# Editing a minibinder against a UspA domain

A valine on the edge of a β-sheet offers its backbone to a partner strand, marking the centre of this binding site. It belongs to the target, a UspA domain-containing protein from Halobacteria. All the structures and binding outcomes described here are computed, not measured.

Target sequence: MHILLGVGGSQLSYHALDETIARAQETDDDLTIAIFDNEEADTDAEAVRERVESTLSETNFEASIRTIGGESPGSELVDIAESEGFDRIVLGGGERSTLGKIQLGSVVEFVLLNAQTPVTLIR

Starting binder, 82 residues: QRRQKIYLGGLVIPFYDKEDSLEEVVEALEAGDVEEAADLVELEPADPGVEMSREELIELFREDFELFKSIMERRLAKARAQ

Predicted complex (target, then binder):
Amino acid sequence: MHILLGVGGSQLSYHALDETIARAQETDDDLTIAIFDNEEADTDAEAVRERVESTLSETNFEASIRTIGGESPGSELVDIAESEGFDRIVLGGGERSTLGKIQLGSVVEFVLLNAQTPVTLIR
Amino acid sequence: QRRQKIYLGGLVIPFYDKEDSLEEVVEALEAGDVEEAADLVELEPADPGVEMSREELIELFREDFELFKSIMERRLAKARAQ
């Protein structure tokens, strides 16, 4: 499979990165990592890229990395997955608030609502 | 129309992205009827080589029930707004 993993810099996105690399090592799937600036995360795309590159180095795993620079990262993820023929979109998300409500985040919500490509949500 | 799929919590959760189908599933989810919702969506293990009993599938589904419910409620709202 060819997997499109979105990483926006939340702890769940880094958790999803770790799990997706581990899975791809077992399945011999191709991985493309799409880094985006998530308004809801307390970080920027350069910091996210550095963390992703460190993780790939530590796991000795090779993946394509690209940065999504548009104002609508969810829309870009959906469009990339469809136009470039990805088999799966992977995102981390779905944490509970202190009131027990599930918070998806705007990018994750957009992808879950609009993608024609199957979506894996890691929490 | 092909079914949409969400991979969550070790499960594949297929569903039809149409208002009447979403309404049926959401009604079961809102009622807290885990077994009815599981039967409507035809749960499968995410690993294709794994076999699981209905009871095992339902137990996994309980762990992410509220998340799946939230996703389906939002899709239904979108479908109704069109």

That valine is the target's Val119. The binder's first strand pairs with it and with Leu121, while the binder's third helix lies across the target's Ile102, Leu104, Leu112 and Leu113. Each mutant makes one binder edit to the current lead, the best design so far, and is compared with it.

## 1. Ile6 to Phe

Ile6, in the binder's first strand, rests against the target's Leu112. So, the Phe6 mutant versus the starting design: the mutant is predicted to bind tighter. The ring keeps Leu112 and also reaches Val119, probably covering more nonpolar surface beside the paired strands. This mutant becomes the current lead.

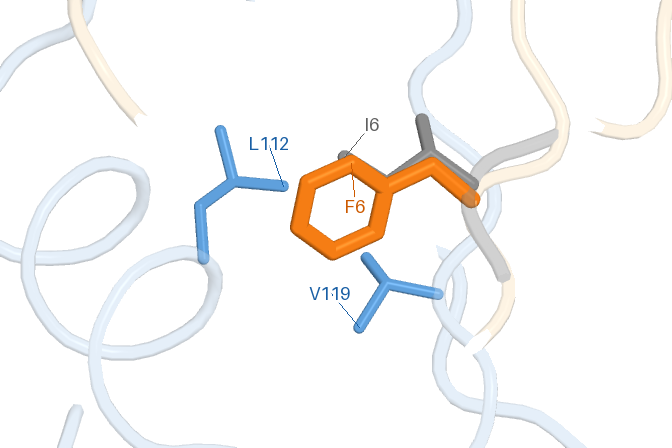
Ile6 to Phe, with the old side chain gray, the new one orange, and the target's Leu112 and Val119 blue. Here and below, any dashes link polar atoms that lie close in one sampled model; the discussion ignores those that don't recur across predictions.

## 2. Arg75 to Leu

Arg75, in the third helix, touches the target's Leu113 and hydrogen-bonds to the backbone of Leu112 and Ala115. Predicted affinity following this edit turns out lower. Leucine preserves the Leu113 contact, but its side chain cannot donate hydrogen bonds, the likely cost.

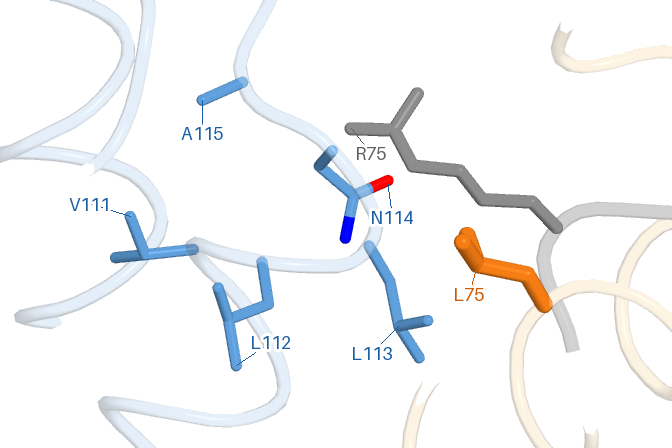
Arg75 to Leu, beside target residues Val111 through Ala115.

## 3. Lys78 to Arg

Further along that helix, Lys78 hydrogen-bonds to the target's Asn114. Arginine is expected to leave the binder holding the target far less tightly. It keeps that bond and adds one to the target's Leu113 backbone, while the binder's Arg75 loses its bond to Ala115. The bulkier group may disturb its neighbour.

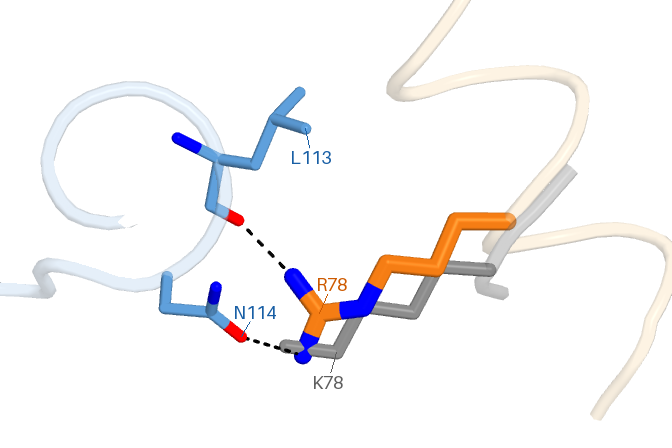
Lys78 to Arg, with the target's Leu113 and Asn114.

## 4. Phe6 to Val

Phe6 spans the target's Leu112 and Val119. The model's verdict on valine: greatly impaired binding. Valine reaches only Leu112, and the binder's Tyr7 loses its hydrogen bond to Arg88 and its packing against Val119. Although valine suits strands, it seems too small for this surface.

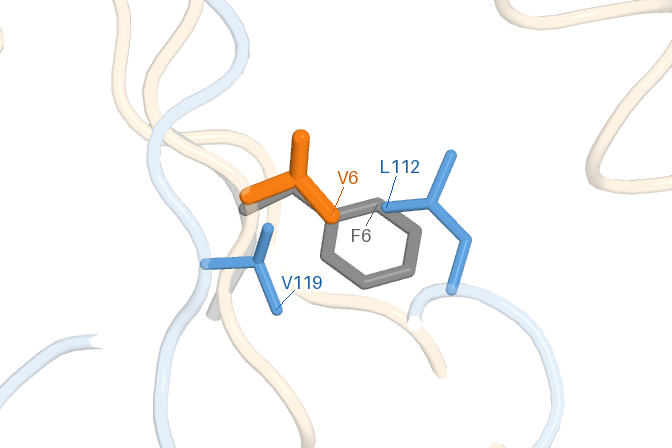
Phe6 to Val, with the target's Leu112 and Val119.

## 5. Phe6 to His

This edit replaces the ring lying on the target's Leu112 and Val119 with a more polar one. With histidine installed, the design is predicted to be an inferior binder. His6 finds no lasting contact, and the binder shifts so that its Ile13, instead of Lys5, pairs with Val119. The patch apparently needs a hydrophobic side chain, not merely a ring.

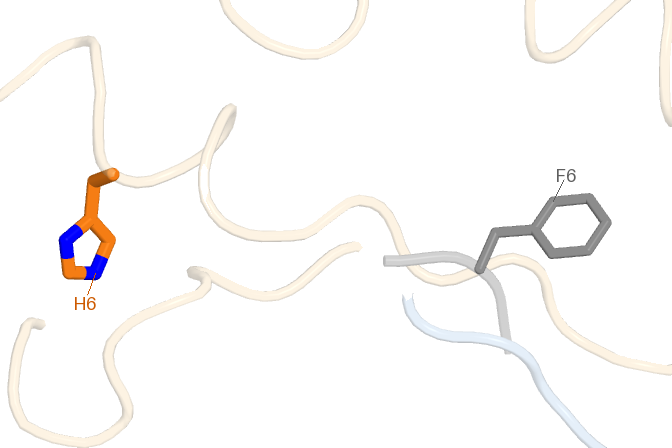
Phe6 to His, with the old binder overlaid on the new pose and no target residue near enough to draw.

## 6. Arg2 to Asn

Arg2, in the loop before the first strand, touches and hydrogen-bonds to the target's Gln116. So, Asn2 versus the current lead: the mutant binds far more weakly in the model. Asparagine, perhaps too short, makes no steady contact, and the binder's Phe6 slips off Val119.

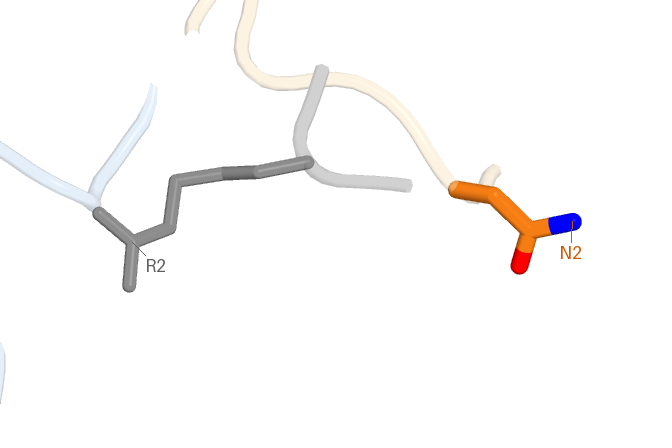
Arg2 to Asn, with the old binder overlaid on the new pose and no target residue in range.

## 7. Arg74 to Ala

From the third helix, Arg74 forms a salt bridge with the target's Glu109 and leans on Leu113. Computed affinity following the edit turns out lower. Alanine only grazes those residues, and the binder's Tyr7 stops packing against Val119. Losing both charge and reach probably explains the decline.

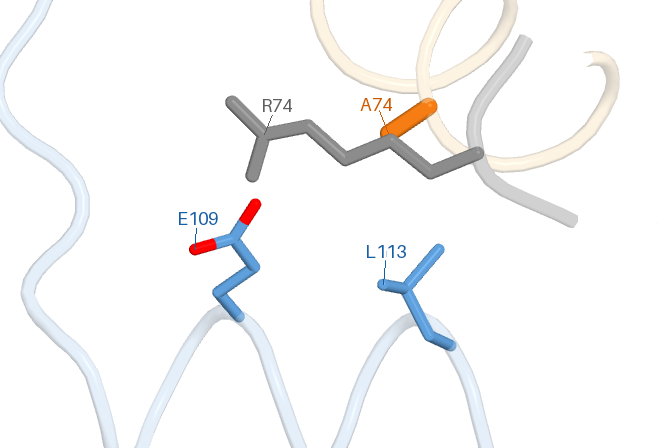
Arg74 to Ala, with the target's Glu109 and Leu113.

## 8. Leu67 to Met

Leu67, also in the third helix, sits against the target's Ile102 and Leu104. Methionine is predicted to leave the binder much less tightly bound. It keeps both partners and adds Leu121, while the binder's Arg2 stops packing against Gln116. These contacts do not readily explain so large a drop.

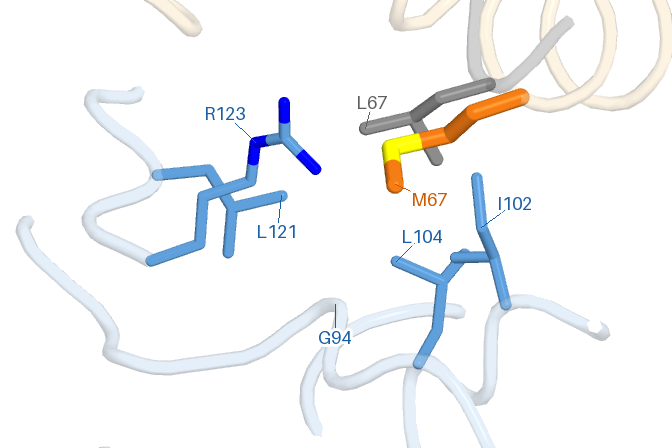
Leu67 to Met, among the target's Gly94, Ile102, Leu104, Leu121 and Arg123.

## 9. Lys5 to Gln

Lys5 lies against the target's Pro118 and pairs backbone to backbone with Val119. The model's result for glutamine: severely impaired binding. Gln5 hardly meets either residue, and the binder's Arg2 and Arg75 lose contacts too. Lysine's long side chain may help hold the strand where its backbone can pair.

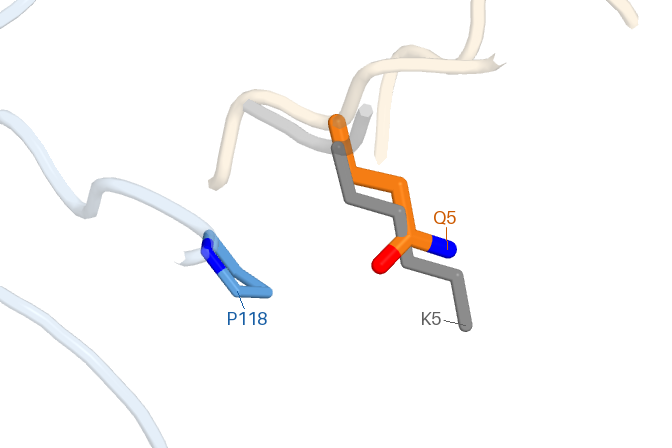
Lys5 to Gln, beside the target's Pro118.

## 10. Tyr7 to Leu

Tyr7, in the first strand, hydrogen-bonds to the target's Arg88, nestles against Arg88, Val119 and Thr120, and pairs with the backbone of Val119 and Leu121. With leucine installed, the design is expected to prove a poorer binder. Leu7 has no stable partner, and the binder moves, bringing its Ile13 to Val119. Tyrosine's ring and hydroxyl probably help set the strand's alignment.

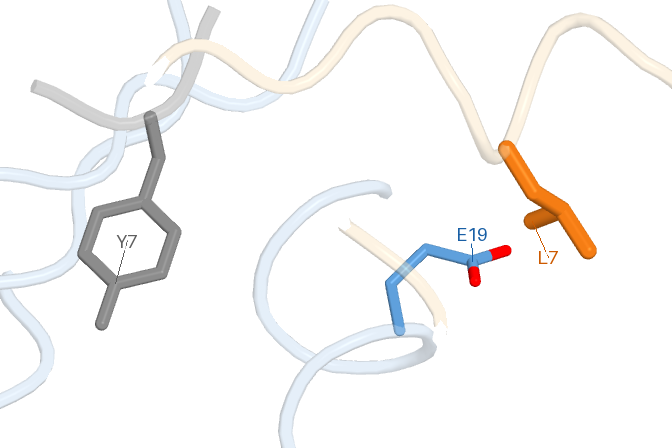
Tyr7 to Leu near the target's Glu19, with the old binder overlaid on the new pose.

## 11. Tyr7 to Trp

Here a larger aromatic replaces the tyrosine lying on the target's Arg88, Val119 and Thr120. So, Trp7 versus the current lead: predicted binding is weaker. The binder shifts, and tryptophan settles against the target's Thr20, Arg23, Val90, Thr120 and Ile122. These contacts apparently cannot repay those lost by the binder's Lys5 and Phe6.

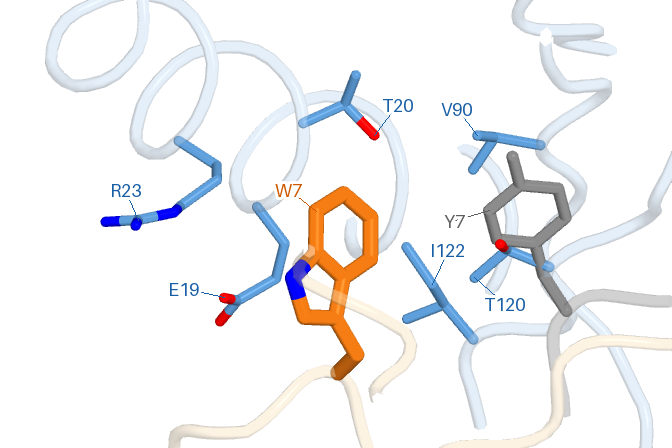
Tyr7 to Trp among the target's Thr20, Arg23, Val90, Thr120 and Ile122, with the old binder overlaid on the new pose.

## 12. Lys78 to Leu

Lys78 offers its amino group to the target's Asn114. Modelled affinity following the change to leucine turns out far lower. Leucine trades that hydrogen bond for contact with Leu113, and the binder's Phe6 loses Val119. Since arginine keeps the bond and also fares badly, the bond alone cannot explain the preference for lysine.

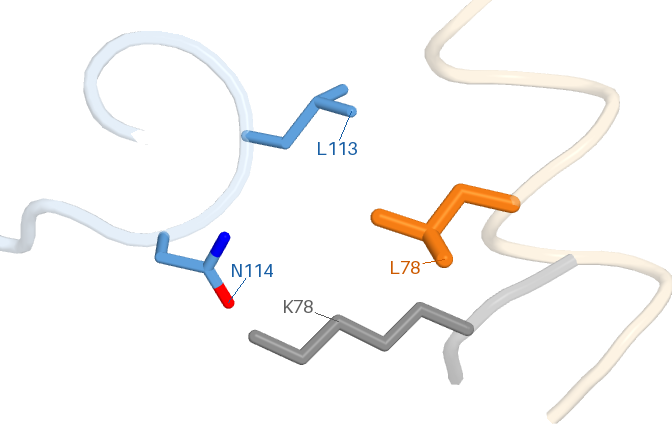
Lys78 to Leu, with the target's Leu113 and Asn114.

## 13. Tyr7 to Met

A flexible chain now replaces the ring that meets the target's Arg88, Val119 and Thr120. The edit is expected to leave the binder attached far less tightly. Met7 holds no steady contact, and the binder's Ile13 again takes over the pairing with Val119. Hydrophobicity alone seems insufficient here.

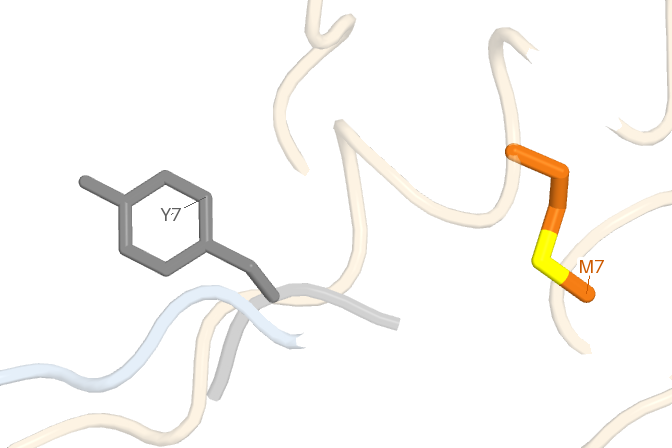
Tyr7 to Met, with the old binder overlaid on the new pose and no target residue close enough to show.

## 14. Glu73 to Arg

Glu73 sits in the third helix with no lasting target contact. The model's verdict on this charge reversal: greatly improved binding. Arg73 has no steady partner either, but the binder's Glu63 gains a salt bridge to the target's Arg96, while Arg2 stops packing against Gln116.

The effect looks indirect. The target is acidic overall, so a less negative binder may suit it, though the contacts do not establish this. The mutant, carrying Phe6 and Arg73, becomes the current lead.

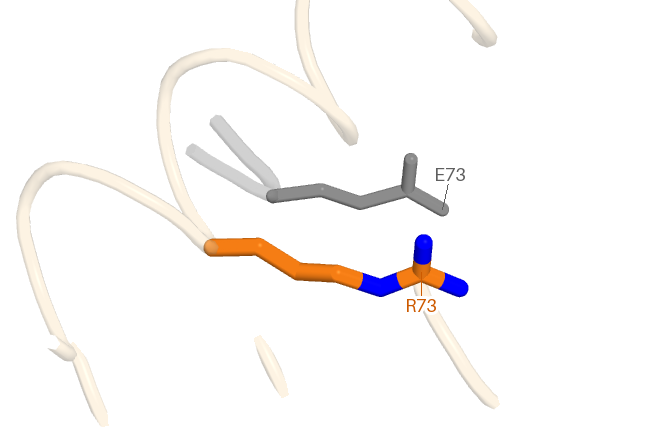
Glu73 to Arg, with no target residue near enough to draw.

## 15. Phe6 to Ala

In the new lead, Phe6 still covers the target's Leu112 and Val119. With alanine installed, the design is predicted to be a far inferior binder. Ala6 holds neither residue, the binder shifts, and its Gln4 loses contact with Ala115, Gln116 and Thr117. This again suggests that nonpolar bulk anchors the strand.

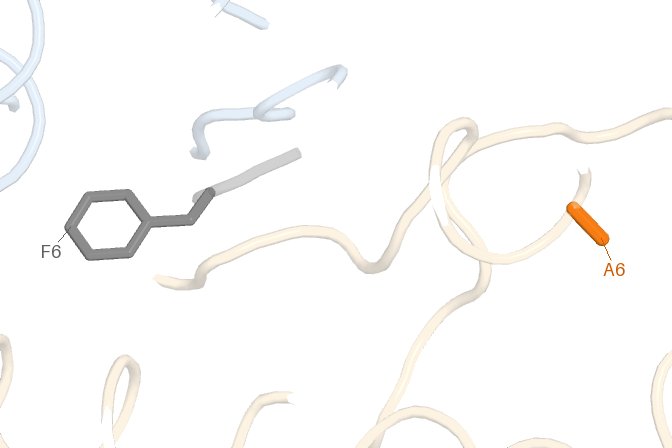
Phe6 to Ala, with the old binder overlaid on the new pose and no target residue in range.

## 16. Arg75 to Tyr

Arg75 now hydrogen-bonds to the backbone of the target's Leu112, Leu113 and Ala115. So, Tyr75 versus the current lead: the mutant is computed to bind more weakly. In a shifted pose, tyrosine lies against both leucines but bonds only to Leu112. As with Leu75, packing seems a poor substitute for arginine's spread of hydrogen-bond donors.

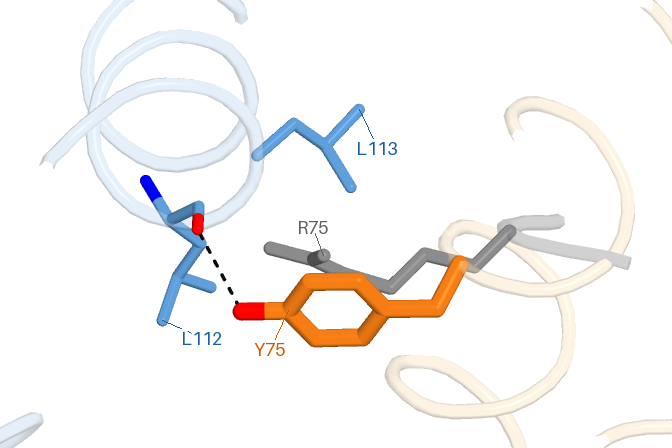
Arg75 to Tyr beside the target's Leu112 and Leu113, with the old binder overlaid on the new pose.

## 17. Tyr7 to Trp

This edit returns with Arg73 present, and Tyr7 still engages the target's Arg88, Val119, Thr120 and Leu121. Predicted affinity turns out far lower. Tryptophan now preserves the backbone pairing and touches Arg88 and Thr120, but loses the Arg88 hydrogen bond and Val119 packing. The binder's Glu63 also loses its salt bridge. Tyrosine's particular shape and hydroxyl probably both matter.

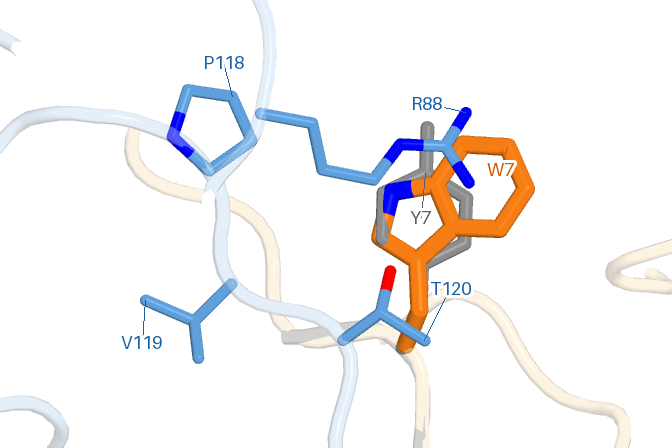
Tyr7 to Trp, with the target's Arg88, Pro118, Val119 and Thr120.

## 18. Leu8 to His

Leu8, in the first strand, rests on the target's Leu121. Histidine is expected to leave the binder gripping much less tightly. His8 merely brushes the target's Glu19 and Arg123, and the binder moves so that its Leu11 pairs with Leu121. A polar ring probably suits this greasy spot poorly.

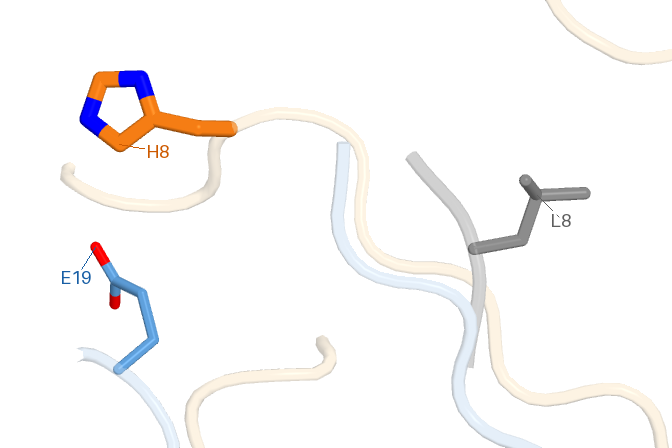
Leu8 to His near the target's Glu19, with the old binder overlaid on the new pose.

## 19. Leu67 to Ala

Leu67 links the third helix to the target's Ile102 and Leu104. The model's result for alanine: strongly impaired binding. Ala67 touches Ile102 and Arg123 but misses Leu104, and the binder's Phe6 and Tyr7 stop packing against Val119. Taken with methionine, this suggests that leucine's size and branching both count.

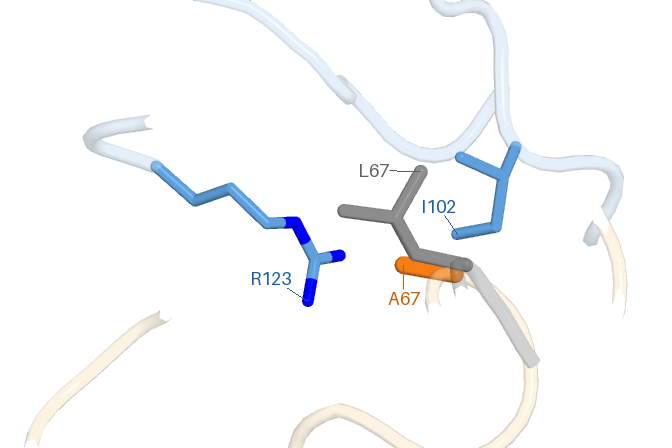
Leu67 to Ala beside the target's Ile102 and Arg123, with the old binder overlaid on the new pose.

## What this target wants from a binder

The best design is mutant 14, which combines Ile6 to Phe with Glu73 to Arg. It is predicted to bind far better than the start, and its interface is modelled with confidence.

Final sequence: QRRQKFYLGGLVIPFYDKEDSLEEVVEALEAGDVEEAADLVELEPADPGVEMSREELIELFREDFELFKSIMRRRLAKARAQ

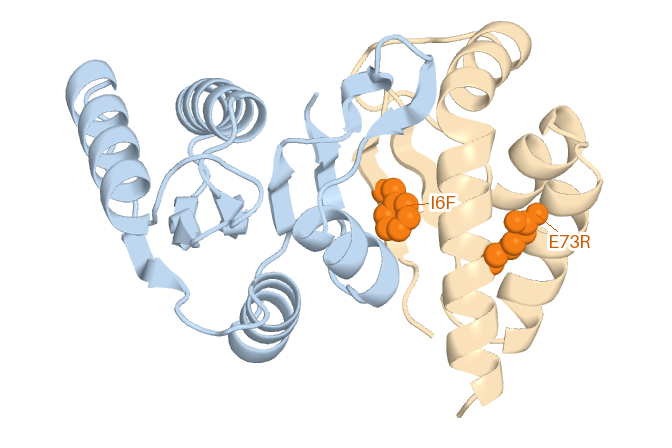
The final complex, with the target pale blue, the binder pale orange, and the changed side chains, Phe6 and Arg73, as orange spheres.

The predictions favor a binder strand paired with the target's Val119 and Leu121. It does best with lysine at position 5, a large nonpolar ring at 6 over Leu112 and Val119, tyrosine at 7 to meet Arg88, and leucine at 8 against Leu121.

On the binder's helix, they favor leucine at 67 against Ile102 and Leu104, followed by long basic side chains: Arg74 for the target's Glu109, Arg75 for the backbone around Leu112, and Lys78 for Asn114. Arginine is also preferred at binder positions 2 and 73, although neither holds a steady contact in the final complex.

The predictions argue against shrinking the hydrophobic anchors, making them polar, or trading hydrogen bonds for packing alone. Even conservative swaps at binder positions 7, 67 and 78 fare poorly, and added contacts are no guarantee of tighter predicted binding.